The target was a DUF4364 family protein from Bacillota: MQQHGFIHDMLDVKVLILFVASKALYPLSLQKIYELCFQDDCLSYFDVSVAVPQMVESGHLEKTGEDEYVITDKGREQEEVTSDAIAYPVMQRALAAVERFNREIKRQSMVRTEVIPREGGDFSVVLGLDDEKSNLMTLELMAPTQTQGRALARAFSRRAEKIFQLVMTELLEEAEGKNNEKL

The starting design was a 90-residue minibinder: SDDDELEKEIIKAAKEKARKAAKEYLSTGKTQTVTIDLSDYKSSSRKGIVTVTLYPDGTIKTEMKANAASLAVVLKLALIIEMILLLVAN

Predicted starting complex, target first:
């Protein structure tokens, strides 16, 4: 049984939470804060579950939804004072994790999927890929069942850019006449 | 300059003392006192002392004394020490 685990580490826990929250571009859940700070760490989820409410009460974090937290201006000022206490390997690992999180959330906002029932009992699967400024591609496919429609939507979400590249490659080869050599 | 480097050294020492006091407070719940005396850092123009005390109930008391040349540094040290202690004073 650990005697002093969460009390001994609370300063370090809060310092690392401030660092991660200052680098996040999107609201964080309690689980996500834990994952970003303590991947592969033996420190318990309990330490984060105690620290985050305390940091909301002290004004370093703000709860913006049921399980959504963002850093406040007070928290950013605190982070500037305390971040040099973070060991370099710990800081680099946490920063890399936050940057992956930021990229994944941005990517999710660029992919759209919808499975729509049709009058004949099958489904229309609408699959969109955007960049930051415009729609790059919208596909509408048929699926005979909702389960298959959802499977197509999940596959598109994982592979959208690759699918776009394949479609463009095929269309450009045909437009230039090169695919006719395979008849 | 040499004065800028000395100030950085003093701020670094203040942060280290404040972090140590914060961890001791978390471990013991007992009164912690952080004192920075500028006379410990040789400078012909700097005279001042800041003492920040964190009590068991989480309250913080700051006492400062500085000549005019040191007032800005002593205030900065007080704020830095208070910010670190306040993170654990809940």
């Amino acid at each position: 049984m650990q005697q002093h685990g969460f009390i001994h580490d609370m300063l370090d826990v809060k310092v690392l939470i401030l660092f991660v929250a200052s680098k996040a571009l999107y609201p964080l859940s309690l689980q996500k804060i834990y994952e970003l700070c303590f991947q592969d760490d033996c420190l318990s989820y309990f330490d984060v579950s105690v620290a985050v409410p305390q940091m909301v009460e002290s004004g370093h974090l703000e709860k913006t939804g049921e399980d959504e937290y963002v850093i406040t201006d007070k928290g950013r000022e605190q982070e500037e004072v305390t971040s040099d206490a973070i060991a370099y390997p710990v800081m680099q690992r946490a920063l890399a994790a936050v940057e992956r999180f930021n990229r994944e959330i941005k990517r999710q906002s660029m992919v759209r999927t919808e499975v729509i029932p049709r009058e004949g009992g099958d489904f229309s699967v609408v699959l969109g890929l955007d960049d930051e400024k415009s729609n790059l591609m919208t596909l509408e496919l048929m699926a005979p069942t909702q389960t298959q429609g959802r499977a197509l939507a999940r596959a598109f979400s994982r592979r959208a850019e690759k699918i776009f590249q394949l479609v463009m490659t095929e269309l450009l080869e045909e437009a230039e006449g090169k695919n006719n050599e395979k008849l | 300059s040499d004065d800028d480097e000395l100030e950085k050294e003093i701020i670094k020492a203040a942060k280290e003392k404040a972090r140590k006091a914060a961890k001791e407070y978390l471990s013991t719940g007992k009164t912690q006192t952080v004192t920075i005396d500028l006379s410990d850092y040789k400078s012909s123009s700097r005279k001042g002392i800041v003492t920040v005390t964190l009590y068991p109930d989480g309250t913080i008391k700051t006492e400062m004394k500085a000549n005019a040349a040191s007032l800005a540094v002593v205030l900065k040290l007080a704020l830095i020490i208070e910010m670190i202690l306040l993170l654990v004073a809940n």

The site was mostly helical, with the target's hydrophobic Met10, Leu11 and Val81 lying among its polar Asp12, Lys14, Glu77, Gln78 and Asp84. The binder met it with Lys15, Arg19, Lys23 and Leu26 from helix 1, and Met83, Ile84, Leu87 and Val88 from helix 2. All structures and effects on binding described here were computed, not measured. Each candidate carried mutations in the binder and was compared with the running best from which it was made.

The first candidate changed Leu26 to Trp and Met83 to Ile, and scored far below the start. Leu26 had rested against the target's Met10 and Leu11, and Met83 against its Glu77, Gln78 and Val81. The variant could not be placed reliably. A bulky ring or a shorter, branched side chain may have fitted poorly, but their effects could not be separated.

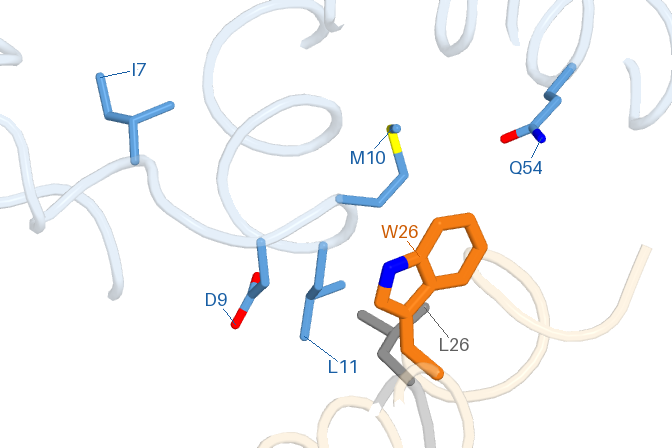
Leu26 to Trp, with the old side chain gray, the new one orange and target residues, including Asp9, Met10 and Leu11, blue. The close-ups each come from a single predicted structure, whose polar contacts are dashed; only those that persist from model to model count as bonds in the text.

Leu86 to Ala, in helix 2, made the modelled interaction stronger and gave a new running best. Neither side chain kept contact with the target, although the binder's Leu26 now also touched target Asp9. Trimming the leucine may have let the helices settle differently, an indirect effect at most.

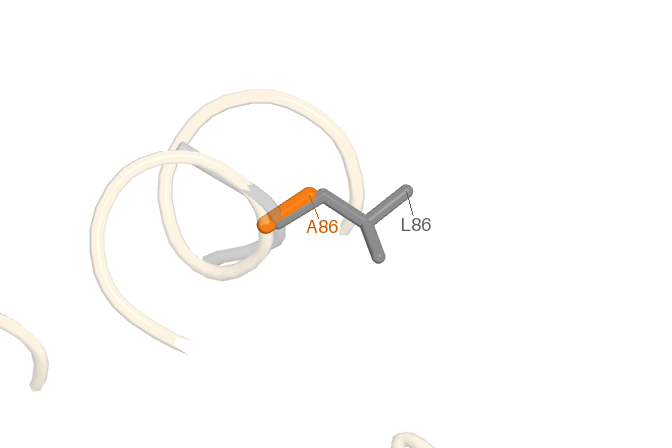
Leu86 to Ala, with no target residue near enough to draw.

Leu26 to Lys with Leu87 to Pro was predicted to impair binding severely, and left no dependable model of the complex. Leu87 had nestled among the target's Leu11, Lys14, Leu18 and Gln78, its backbone hydrogen-bonded to Lys14. Proline could have distorted that end of helix 2, while lysine at 26 brought a charge toward target Met10 and Leu11. Either might have been responsible.

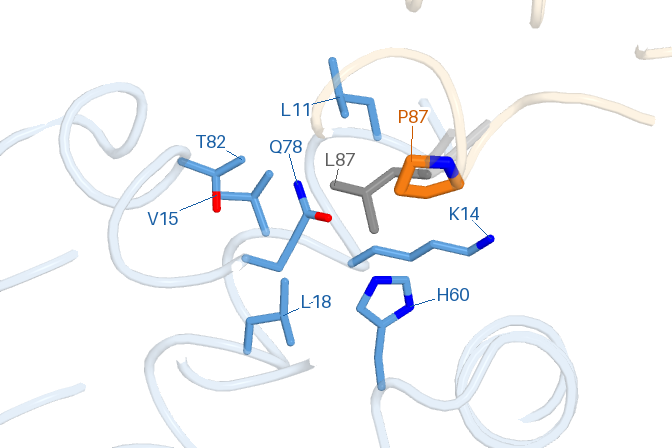
Leu87 to Pro, overlaid on the earlier pose, with target residues including Leu11, Lys14, Leu18 and Gln78.

Changing Lys15 to Tyr gave a candidate that scored far below the running best. The lysine had lain against target Val81, hydrogen-bonded to its backbone and formed a salt bridge with target Asp84. The variant's position was uncertain, plausibly because a neutral ring could not replace a flexible chain with a positive tip.

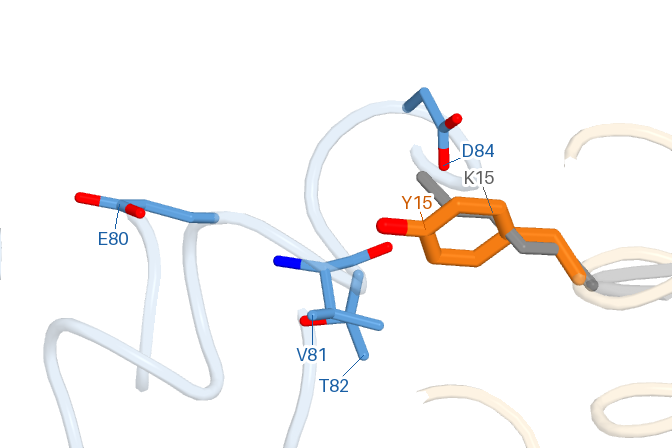
Lys15 to Tyr, overlaid on the earlier pose, beside target Glu80, Val81, Thr82 and Asp84.

Arg19 to Tyr, one turn along helix 1, left predicted binding about the same and was not kept. Tyrosine preserved the packing against target Leu11 and Ala85 but gave up the salt bridge to Asp84. This suggested that the charge at 19 was dispensable when a large side chain still covered that surface.

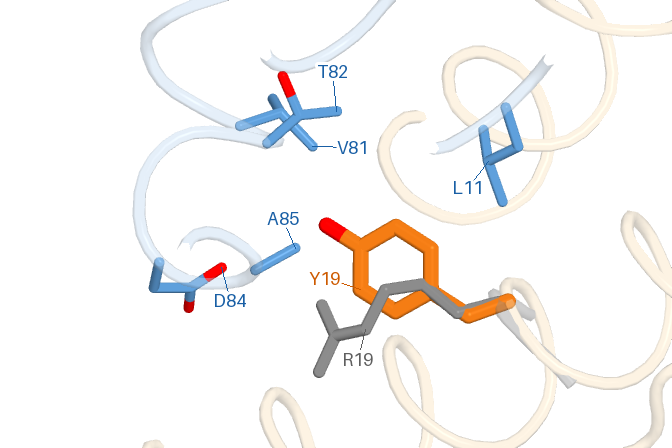
Arg19 to Tyr, with target residues including Leu11, Asp84 and Ala85.

With Arg19 to Met and Met83 to Thr together, the modelled interaction became much weaker, and no trustworthy bound arrangement emerged. Threonine is short and sits poorly in helices, so it may have failed to span target Glu77, Gln78 and Val81. The tolerance of tyrosine at 19 pointed toward position 83, but neither mutation was tested alone.

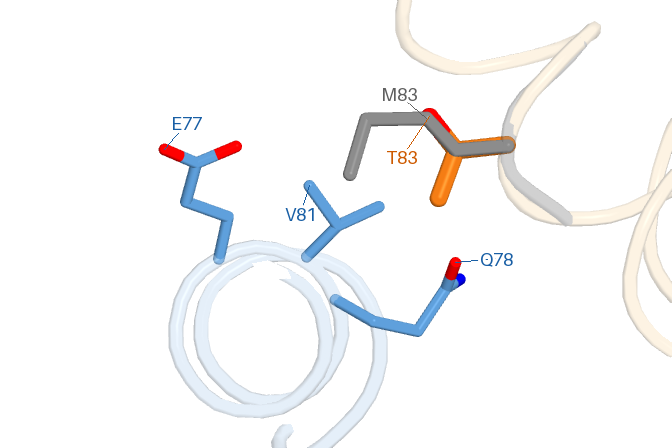
Met83 to Thr, overlaid on the earlier pose, facing target Glu77, Gln78 and Val81.

Leu75 to Lys scored above the running best and was carried forward alongside Ala86. This helix 2 position had no lasting contact with the target before or after. Lysine generally suits solvent better than leucine does, but the contacts did not explain the gain.

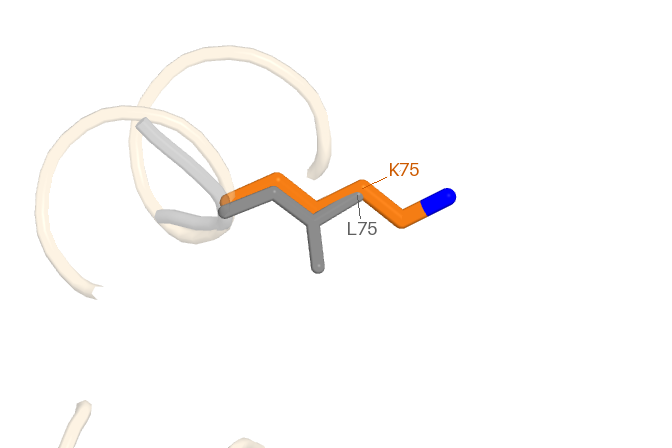
Leu75 to Lys, with no target residue within drawing range.

The next candidate combined Ser70 to Gly with Leu79 to Lys and was predicted to improve binding, so both helix 2 mutations joined the running best. Leu79 had not engaged the target, whereas Lys79 formed a salt bridge with its Glu77. Position 70 stayed out of steady contact. The new charge pair was the more visible explanation, though a contribution from glycine could not be excluded.

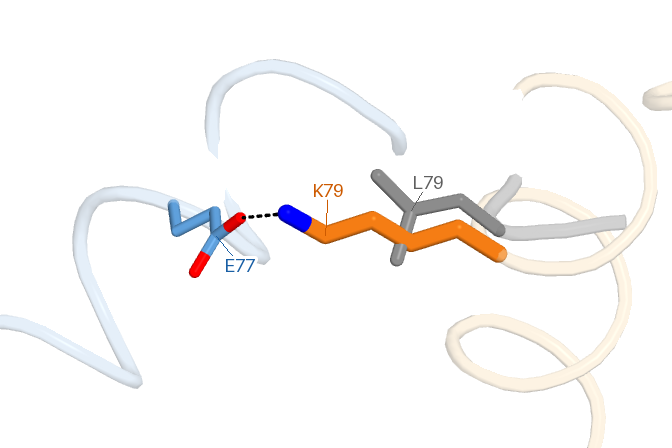
Leu79 to Lys, beside target Glu77.

Lys15 to Thr greatly weakened the modelled interaction, and the binder could no longer be positioned with confidence. Threonine has neither the reach nor the charge that lysine had used at target Val81 and Asp84. Taken with tyrosine, this implied a need for a long, positive side chain, since large and small neutral replacements both fared badly.

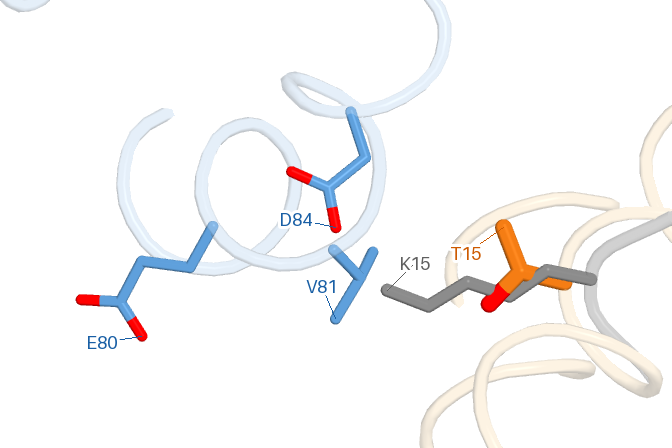
Lys15 to Thr, near target Glu80, Val81 and Asp84.

Met83 to Glu scored far below the running best. The backbone hydrogen bond to target Gln78 survived, but the packing against Glu77, Gln78 and Val81 disappeared. Glutamate is close to methionine in length, so the likely trouble was chemical: a negative charge next to the target's acidic Glu77 and nonpolar Val81.

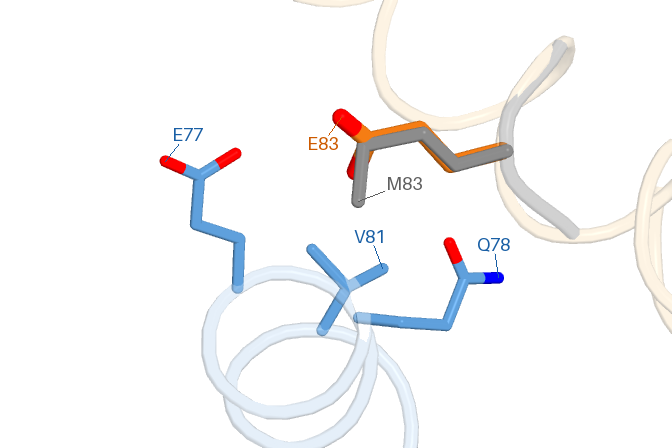
Met83 to Glu, with target Glu77, Gln78 and Val81.

Pairing Lys23 to Thr with Leu87 to Lys was predicted to impair binding greatly. Lys23 had touched target Asp9 and Leu11 and formed salt bridges with Asp9 and Asp12, while Leu87 had occupied a largely hydrophobic spot. The variant yielded no reliable complex. Removing a charge from acidic surroundings and adding one near target Leu11, Leu18 and Lys14 could each have been costly.

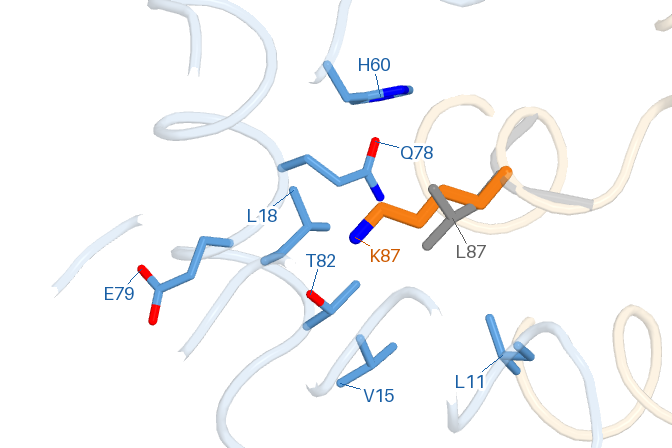
Leu87 to Lys, overlaid on the earlier pose, with target residues including Leu11, Val15, Leu18 and Gln78.

Glu16 to Lys scored level with the running best, which stayed as it was. Although adjacent to Lys15 in helix 1, neither residue made a persistent contact with the target. Extra positive charge apparently offered little without an acidic partner in reach.

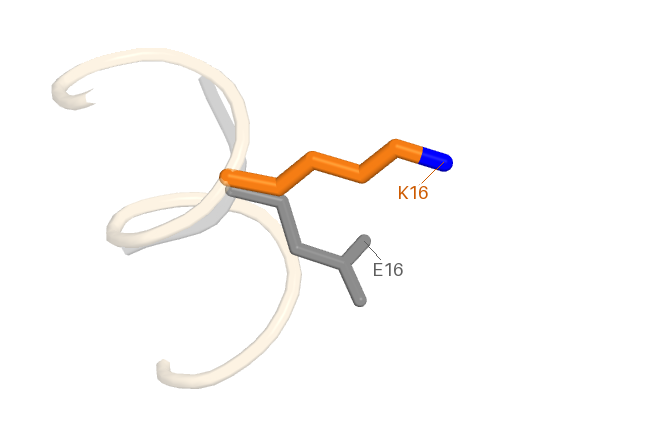
Glu16 to Lys, with no target residue close enough to show.

When Val88 was mutated to Arg, the modelled interaction got far weaker. Valine had sat against target Leu11, whereas arginine only grazed Leu11 and Lys14, and the binder's Leu26 lost its contact with target Met10. A long, positive side chain seemed ill suited to a nonpolar spot beside a lysine.

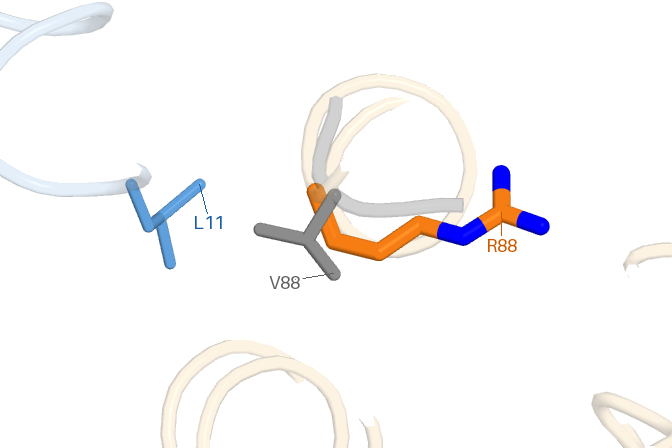
Val88 to Arg, next to target Leu11.

Ile80 to Trp, in helix 2, scored far below the running best. Isoleucine had only brushed target Val81, and tryptophan packed against it more fully, so the contacts did not account for the drop. The ring may have been hard to accommodate, and added contact alone was no guarantee of a better prediction.

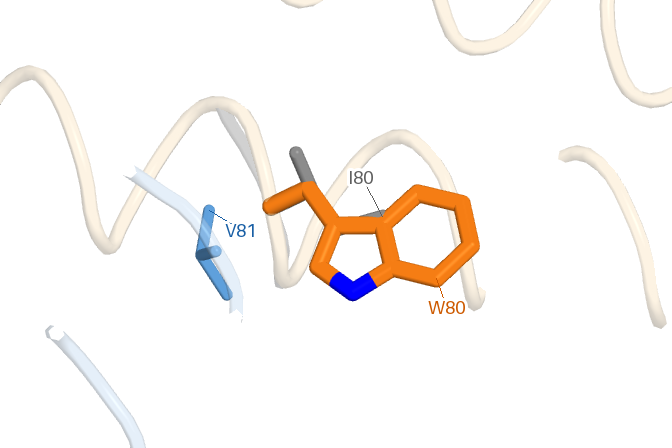
Ile80 to Trp, next to target Val81.

Met83 to Pro was predicted to impair binding sharply. Proline retained contact with target Gln78 and Val81, and the backbone hydrogen bond to Gln78, but no longer reached Glu77. The binder's Lys79 also lost its salt bridge to Glu77, and Lys15 lost its packing and hydrogen bond at Val81. Proline probably disturbed helix 2 and shifted how the whole binder sat.

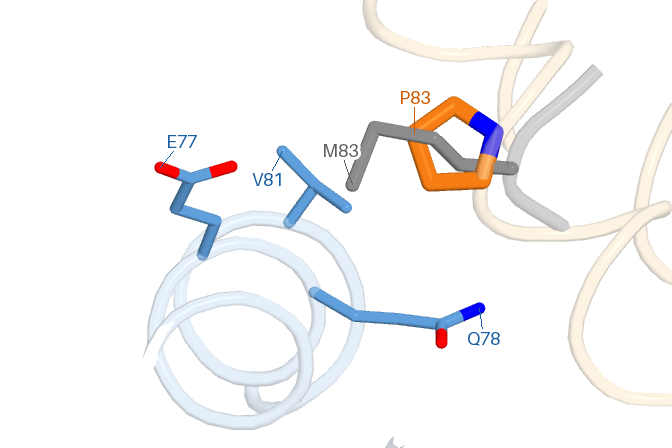
Met83 to Pro, facing target Glu77, Gln78 and Val81.

Ala22 to Ile with Leu26 to Ala, both in helix 1, made the modelled interaction much weaker. Ile22 pressed on target Leu11, which Ala22 had scarcely reached, but Ala26 gave up the contacts with target Asp9, Met10 and Leu11. The binder's Lys23 and Leu87 also came away from Leu11. Bulk at 22 seemed no substitute for bulk at 26, and may itself have displaced those residues.

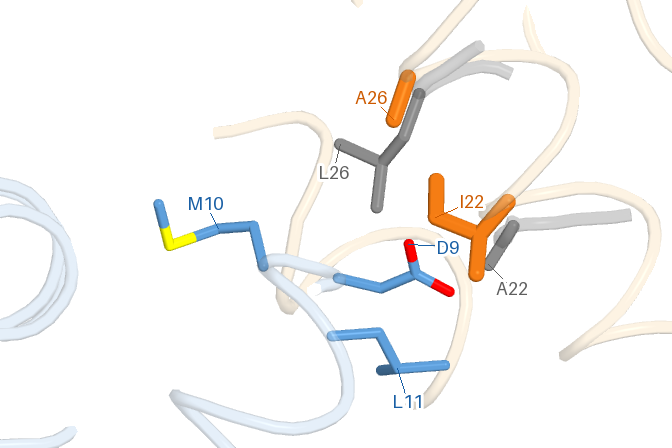
Leu26 to Ala and Ala22 to Ile, with target Asp9, Met10 and Leu11.

A candidate carrying Ile84 to Glu and Asn90 to Trp scored far below the running best. Glu84 still touched target Val81, while Trp90, in the terminal loop, exchanged a hydrogen bond to target Gln54 for packing. The binder's Arg19 gained a hydrogen bond to the Val81 backbone, and Lys23 lost its salt bridge to target Asp9. A carboxylate against valine was a plausible cost, but could not be separated from the change at 90.

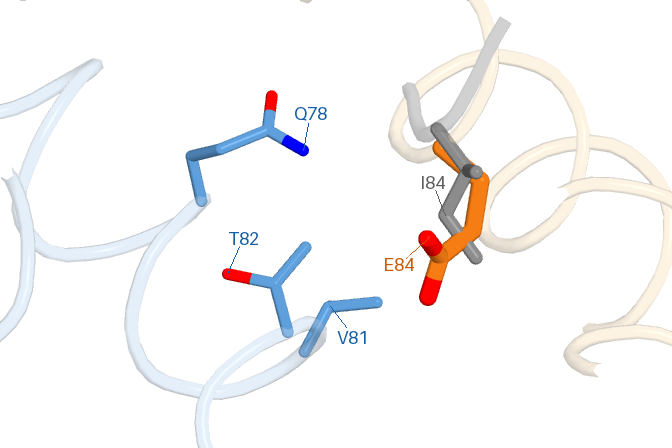
Ile84 to Glu, near target Gln78, Val81 and Thr82.

Combining Ile80 to Trp with Met83 to Ala left the modelled interaction far weaker. Trp80 lay against target Val81, and Ala83 touched Gln78 and Val81 but lost Glu77 and the hydrogen bond to Gln78. The binder's Leu87 gained contact with target Thr82, yet Lys15 and Ile84 stopped packing against Val81, and the Lys79 salt bridge broke. Shrinking the neighbouring methionine did not rescue the tryptophan variant.

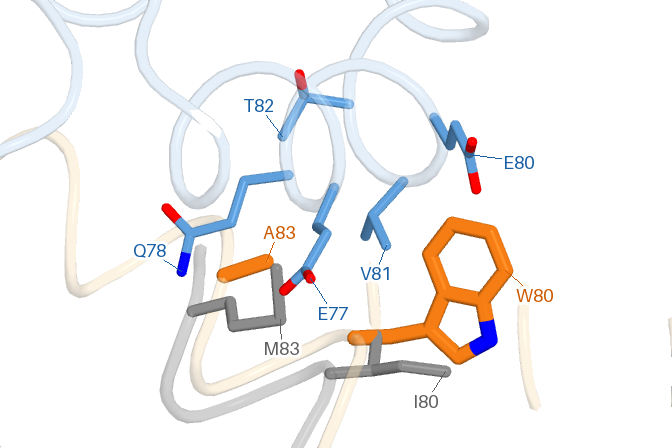
Met83 to Ala and Ile80 to Trp, with target residues including Glu77, Gln78 and Val81.

The best design overall carried Ser70 to Gly, Leu75 to Lys, Leu79 to Lys and Leu86 to Ala. It scored far above the start and had a confidently predicted interface.

Its sequence was: SDDDELEKEIIKAAKEKARKAAKEYLSTGKTQTVTIDLSDYKSSSRKGIVTVTLYPDGTIKTEMKANAAGLAVVKKLAKIIEMILALVAN

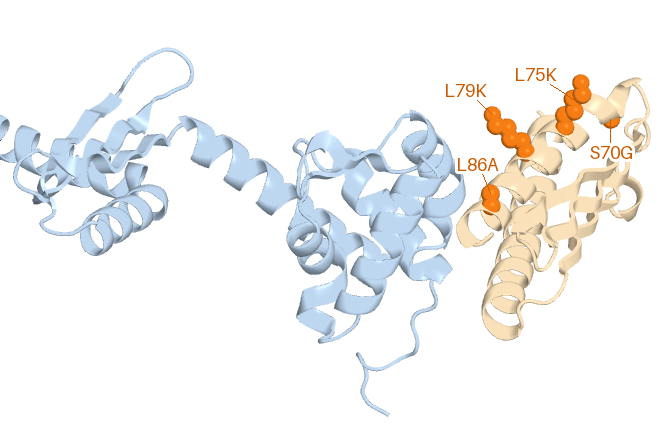
The final complex, with the target pale blue, the binder pale orange and side chains that differ from the start as orange spheres.

The predictions favored a binder that covered the target's Leu11 and Val81 with nonpolar side chains of moderate size. The binder's Leu26, Leu87 and Val88 gathered around Leu11, while Met83 and Ile84 covered Val81, the flexible methionine also stretching along target Glu77 and Gln78.

Around this core, they favored long, positive side chains facing the target's acids: Lys15 at Asp84 and, on less direct evidence, Lys23 at Asp9 and Asp12 and Lys79 at Glu77. Binder position 19 accepted arginine or tyrosine, and Asn90 offered a hydrogen bond to target Gln54. Away from direct contact, alanine at 86 and lysine at 75 were preferred to leucine.

The clearest things to avoid were neutral replacements for Lys15, glutamate or proline at 83, arginine at 88 and tryptophan at 80. Paired mutations also cautioned, less certainly, against resizing Leu26, putting proline at 87, or placing charges at 26, 84 or 87.